# Designing a minibinder for an ArsR family regulator

The target is an ArsR family transcriptional regulator from Lactobacillaceae.

Target sequence: MKMTTNDVHTTAASDSDIPDDEGLRDILEVFKTMSDPTRMRIILAIAKGPITVNELAAMLDLGQSTVSHQLRILKQTRLVVGDRSGKQIYYHLVDDHVLEIYELTKAHIEEKQHGQ

Starting binder: MSEVDALWLFLSAAVYLVAKKYGAKYKDKEKRKRFIKMAIDLAEDFYEKAKKNGASPEVMEELKEFIEEIKELQ

In silico complex, binder last:
């Protein structure tokens, strides 16, 4: 770890592991956005790999307009991003912290259930 | 437990783990307090949403325990 000083307010390495106030708010806002059962189904489908609107709609048995609306919300909260490839847009998760937290939470819950 | 019940537990545990991980790394006491406050408010929001969505009494108790665990990080 590089040197840490008390007067450091910049992007010095000492605070690189801690998001600033806006970043922390963004993380919690992601969880708030995930607190909708239908939206969460869309998020979990996207987490499995890049996917198009048509594929999401078919997989989840939802209307395309419904999926497009939810994707707009998810993009606004910076949870997903769309990458254009030819005539199609493939969506994937933007925030690595969301995936990391998902994996940590899953492991935590599994430990409790197995008594380990 | 249902997939919907698992959602509320998942989100509350995630908020707790984030609060624990990042709260412990704060050197600025006021920033830590604000962050933990935001985490508490969010976990309470999940509790109310779970209640409105008919989460089982067992799940509601576990959600309450997560809220208390986050409060202990203060």
């Amino acid at each position: 770890m590089k040197m840490t000083t008390n007067d450091v307010h910049t992007t010095a390495a000492s605070d690189s592991d801690i998001p600033d106030d806006e970043g922390l708010r963004d993380i919690l806002e992601v969880f708030k956005t995930m607190s909708d059962p239908t939206r969460m189904r869309i998020i979990l489908a996207i987490a499995k790999g890049p996917i198009t609107v048509n594929e999401l709609a078919a997989m989840l048995d939802l209307g395309q307009s419904t999926v497009s609306h939810q994707l707009r919300i998810l993009k606004q909260t910076r949870l997903v991003v769309g990458d254009r490839s030819g005539k199609q847009i493939y969506y994937h998760l933007v925030d690595d912290h969301v995936l990391e937290i998902y994996e940590l939470t899953k492991a935590h819950i599994e430990e409790k259930q197995h008594g380990q | 437990m249902s997939e919907v019940d698992a959602l509320w537990l998942f989100l509350s545990a995630a908020v707790y783990l984030v609060a624990k991980k990042y709260g412990a790394k704060y050197k600025d006491k006021e920033k830590r307090k604000r962050f933990i406050k935001m985490a508490i408010d969010l976990a309470e929001d999940f509790y109310e949403k779970a209640k409105k969505n008919g989460a089982s009494p067992e799940v509601m108790e576990e959600l309450k325990e997560f809220i208390e665990e986050i409060k202990e990080l203060q």

All structures here are computed, and whether a mutation helps, harms or preserves binding is a prediction, not a measurement.

## Helices 1 and 2 of the binder

Would M1P, L11V, A14G and K31R together be a gain or a loss for binding? A predicted gain, and this design becomes the current lead. Binder P1 rests against target E110, and R31 forms a salt bridge with target D21, which lysine only grazed. V11 keeps leucine's contacts with target M34 and S35, while G14 largely gives up target F31. Smaller side chains may let helix 1 sit closer, but no single mutation can take the credit.

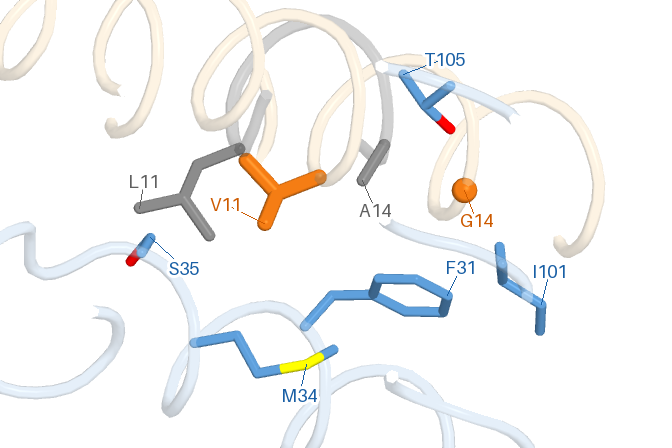
L11V and A14G near target F31, M34 and S35, with old side chains gray, new ones orange and target residues blue. Each close-up shows one of several predicted models, with close polar atoms joined by dashes; the text follows the consensus of the predictions, so the two can differ.

How is L9A expected to compare with the current lead? Binding is likely impaired. Leucine lies against target I109, which alanine hardly reaches. New contacts from binder F10 and L17 apparently do not compensate.

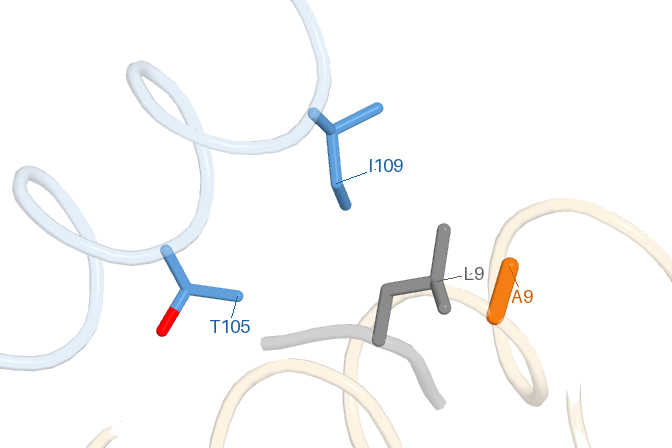
L9A beside target T105 and I109.

What consequence do K27R, F35L and F46L have? Predicted binding becomes much weaker, with no reliable placement of the binder. In the lead, K27 touches target D15, F35 covers target L24 and L28, and F46 meets target F31, K32 and S35. Losing two aromatic rings may leave this surface underfilled.

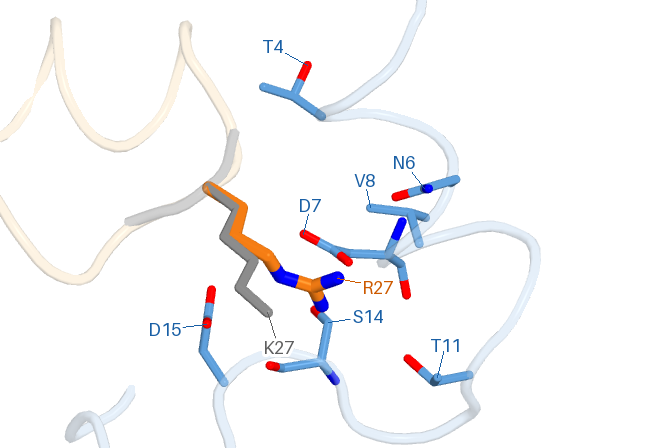
K27R laid onto the earlier pose, near target S14 and D15.

Does L9P improve binding, or is it a liability? It is a large predicted liability, and the model finds no convincing complex. Besides replacing the leucine against target I109, proline removes a backbone hydrogen-bond donor and probably distorts helix 1.

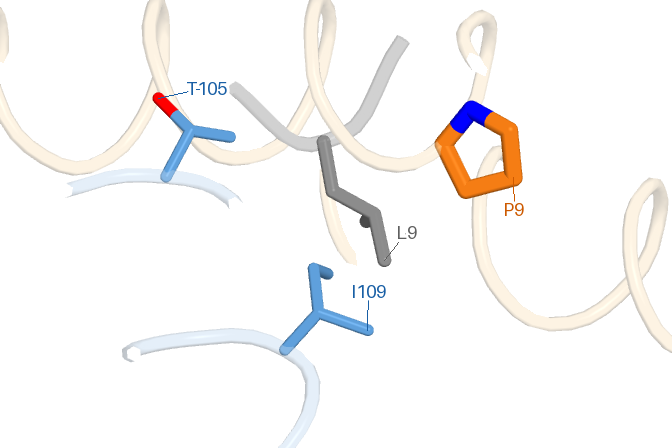
L9P beside target T105 and I109.

Can the L42E variant out-bind the current lead? No, it is predicted to fall short. Glutamate touches target L28 and K32 just as leucine does, so the contacts alone do not explain the loss. A negative charge may be costly beside target L28 and E29.

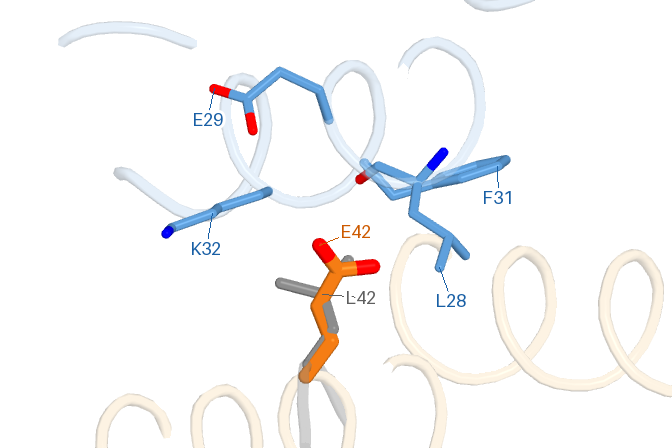
L42E among target L28, E29, F31 and K32.

## Around target Y102, I109 and S35

Would A6I be worth keeping? Yes, predicted binding improves, and it joins the lead. Alanine reaches only target K106, whereas isoleucine also contacts target Y102 and I109. The larger hydrophobic side chain seems to fill this patch, outweighing the lost hydrogen bond from binder K49 to target S35.

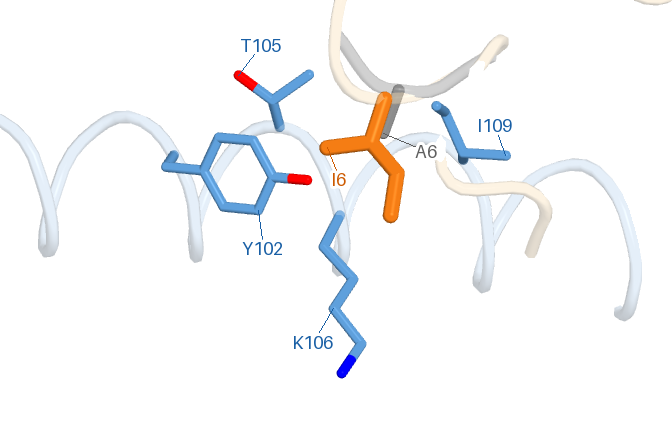
A6I among target Y102, T105, K106 and I109.

Would W8Y, Y26M and V59T be a gain or a loss? A predicted gain, and all three are carried forward. Y8 keeps tryptophan's contact with target S35 and adds a hydrogen bond to its backbone, while binder K49 regains its own bond to that serine. M26 retains target I18 but leaves L24, and T59 loses a faint contact with target I109. The hydrogen bonds are a plausible cause, though none of the mutations is tested alone.

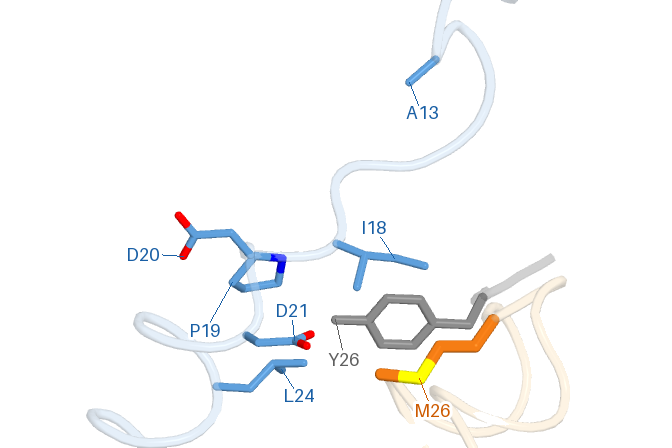
Y26M near target I18, P19, D21 and L24.

What is the expected outcome of P1Y, Y8F, G14V and M26Y? Binding is likely to be severely impaired. Y1 loses target E110, and F8 lacks the hydroxyl to bond with target S35. Y26 trades target I18 for L24 and a hydrogen bond to D21. V14 presses on target F31, while binder V15 loses F31 and V11 loses S35, suggesting that the extra bulk displaces helix 1.

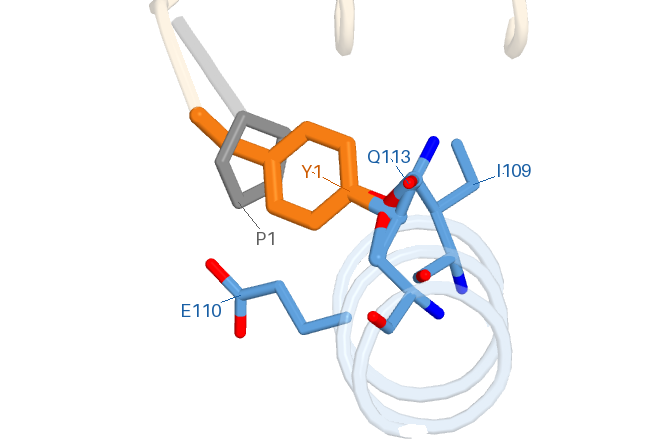
P1Y beside target I109, E110 and Q113.

What does A13L do to binding? Essentially nothing in the prediction, so the lead stays. Alanine has no consistent target contact, and leucine only brushes target T105, probably too lightly to matter.

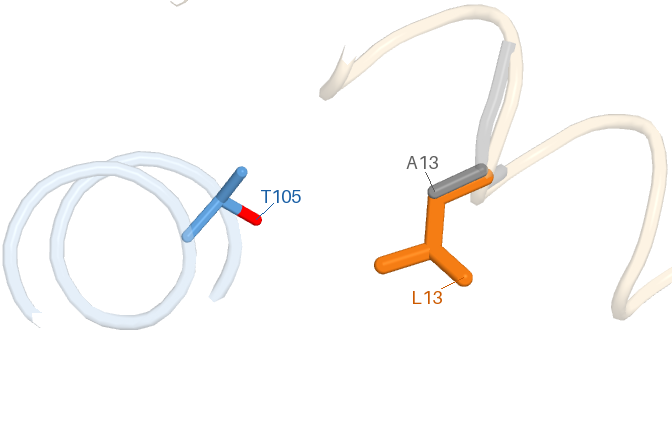
A13L near target T105.

Do Y8K, G14S and A39L help, or are they a liability? Together they are a major predicted liability, leaving no dependable binding arrangement. K8 removes the tyrosine that bonds to target S35. S14 and L39 add bulk where small residues skim target F31 and L28, respectively. Any of these could be responsible.

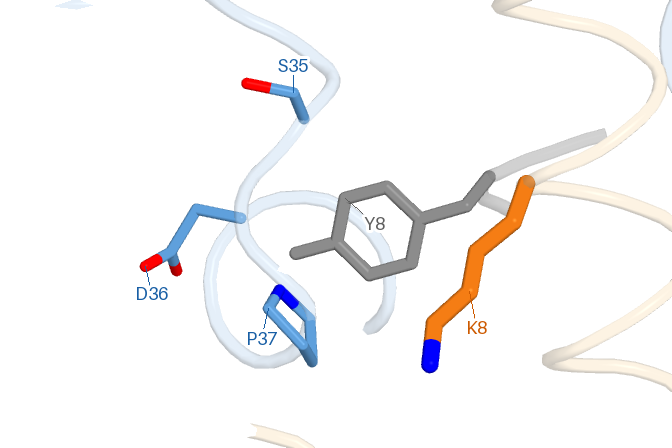
Y8K laid onto the earlier pose, near target S35, D36 and P37.

Can I6Q out-bind the current lead? No, it is expected to bind less well. Glutamine keeps target K106 but loses Y102 and I109, just the contacts that alanine lacked. Hydrophobic character, and not merely size, appears to matter here.

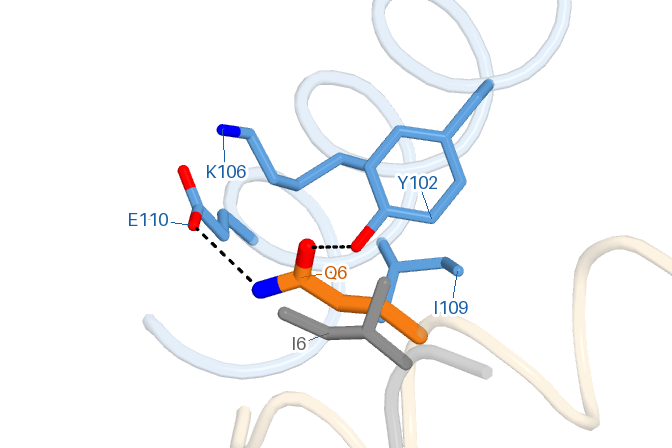
I6Q among target Y102, K106 and I109.

Would F10E, V15M, M26N and A39E be worth adopting? No, predicted binding declines sharply, and the binder cannot be confidently placed. E10 puts a charge where phenylalanine nestles among target M34, I101, Y102 and T105, a likely penalty. M15 and E39 also enlarge side chains facing target L28, and N26 replaces the methionine on target I18, so the blame is uncertain.

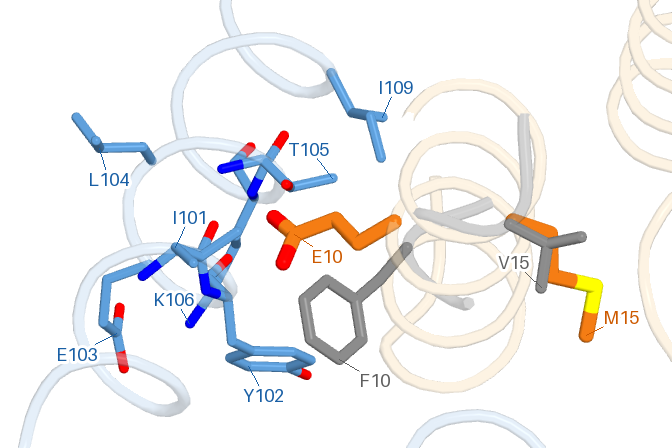
F10E and V15M laid onto the earlier pose, with target I101, Y102 and T105.

## The rim and the central face

Would P1S, E3D, M38D and L42Y be a gain or a loss? Neither one, by prediction, and the lead is kept. S1 exchanges proline's packing for a hydrogen bond to target Q113, and D3 loses a marginal contact with target R41. D38 forms a salt bridge with target R25, while Y42 keeps target L28 and K32 and bonds to E29. These polar contacts may only repay the lost packing and the cost of shedding water.

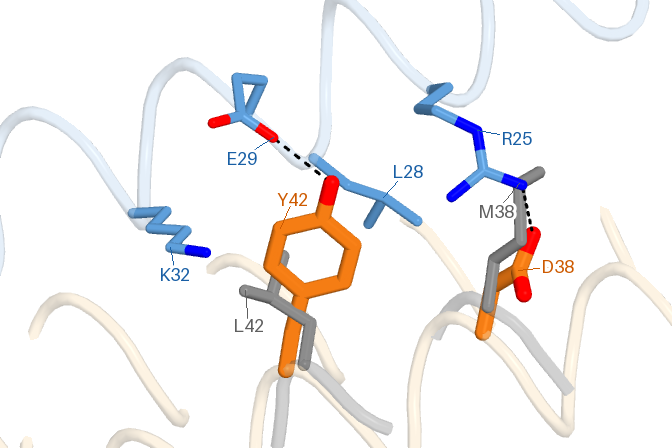
L42Y and M38D near target R25, L28, E29 and K32.

How should L9Q compare with the current lead? Binding is likely comparable, and leucine stays. Glutamine still lies against target I109. Taken with the alanine and proline results, this suggests that position 9 needs reach and helix compatibility more than hydrophobicity.

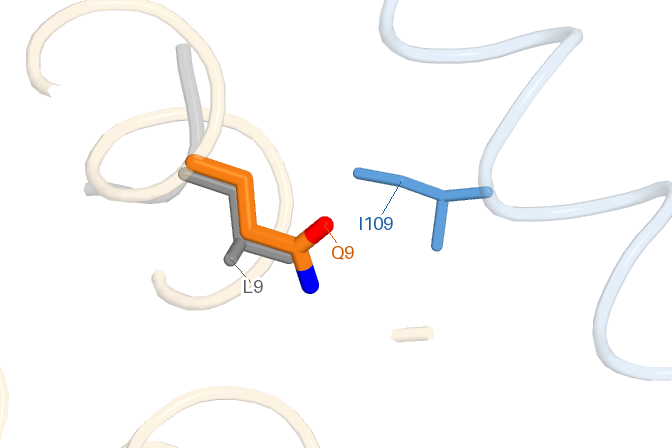
L9Q beside target I109.

What consequence does M60Q have? None to speak of: predicted binding is unchanged, and the mutation is not kept. Neither side chain at this helix 3 position makes lasting contact with the target.

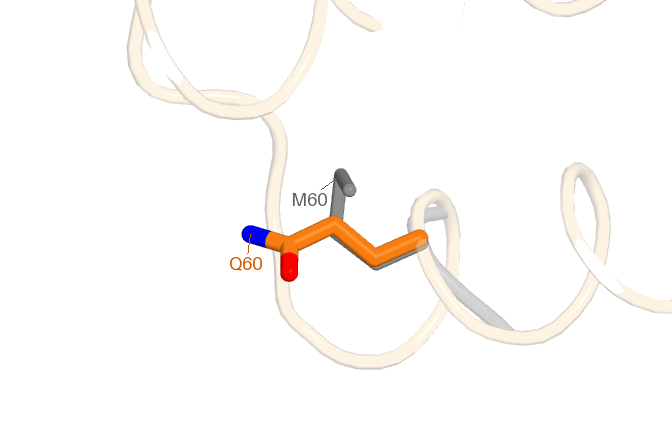
M60Q, with no target residue close enough to draw.

Do I6A, A13S and G14A improve binding, or are they a liability? They are a predicted liability. A6 gives up target Y102 and I109, S13 remains out of contact, and A14 leans on target F31 again. Undoing the earlier gain at position 6 could suffice, so alanine at 14 is not necessarily at fault.

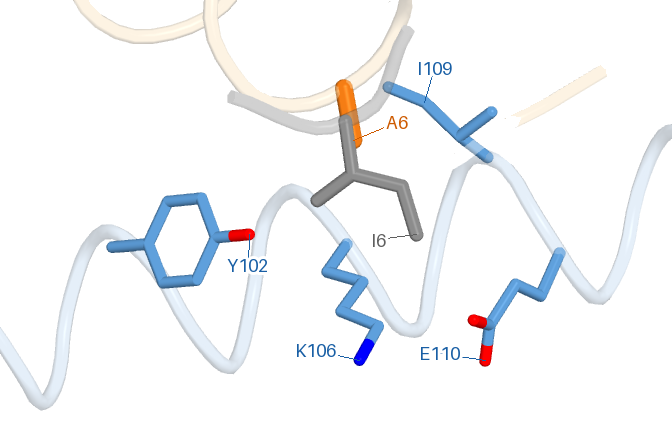
I6A among target Y102, K106 and I109.

Can F46Y out-bind the current lead? No, it is predicted to fall far short. Tyrosine keeps target F31, K32 and S35 and adds hydrogen bonds to the backbone of F31 and K32. However, binder I6 loses target Y102 and K106, and P1 loses target Q113. Accommodating the hydroxyl may tilt the binder, sacrificing packing elsewhere.

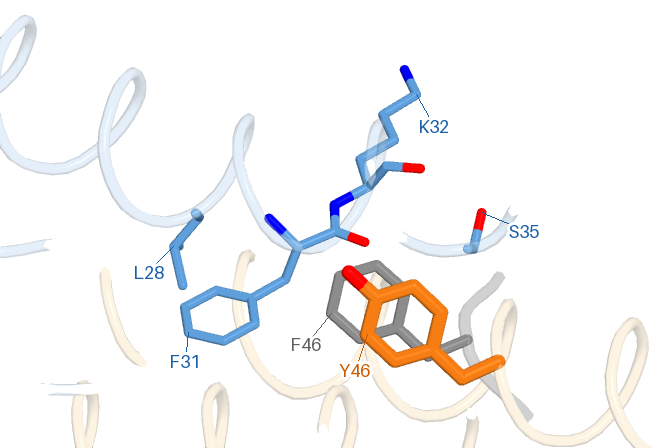
F46Y among target L28, F31, K32 and S35.

## What this target wants from a binder

The best design carries M1P, A6I, W8Y, L11V, A14G, Y26M, K31R and V59T. It has a confidently modelled interface and is predicted to bind far better than the start.

Final binder: PSEVDILYLFVSAGVYLVAKKYGAKMKDKERRKRFIKMAIDLAEDFYEKAKKNGASPETMEELKEFIEEIKELQ

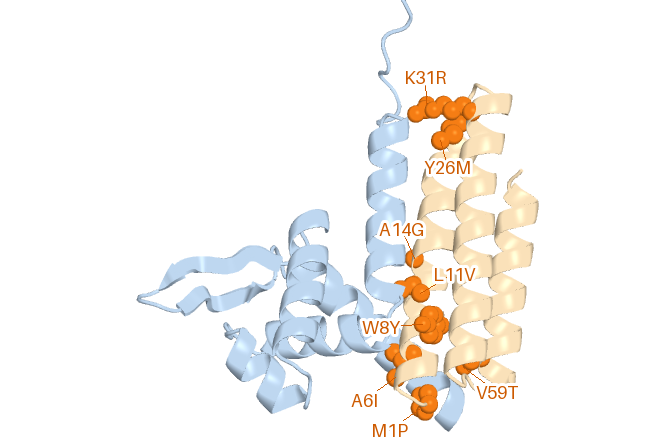
The final complex, with the target pale blue, the binder pale orange and side chains that differ from the start as orange spheres.

The predictions favor a closely fitted hydrophobic face. On binder helix 1, I6 covers target Y102 and I109, F10 sits among target M34, I101, Y102 and T105, and V11 and V15 meet target F31. On helix 2, F35 and L42 cover target L28, and F46 lies against target F31, K32 and S35. Single mutations support a bulky hydrophobic residue at 6, phenylalanine at 46, and leucine or glutamine at 9. Glycine at 14 and alanine at 39 look suitable, though that evidence comes only from combined mutations.

Around this face, the favored design bonds to target S35 through Y8 and K49, pairs R31 and R34 with target D21, and pairs E62 with target K112. Binder positions 13 and 60 tolerate the single changes tried.

The predictions argue against proline or alanine at 9, a small or polar residue at 6, glutamate at 42 and tyrosine at 46, and more tentatively against charge at 10. An added hydrogen bond is a poor trade if it disturbs the surrounding packing.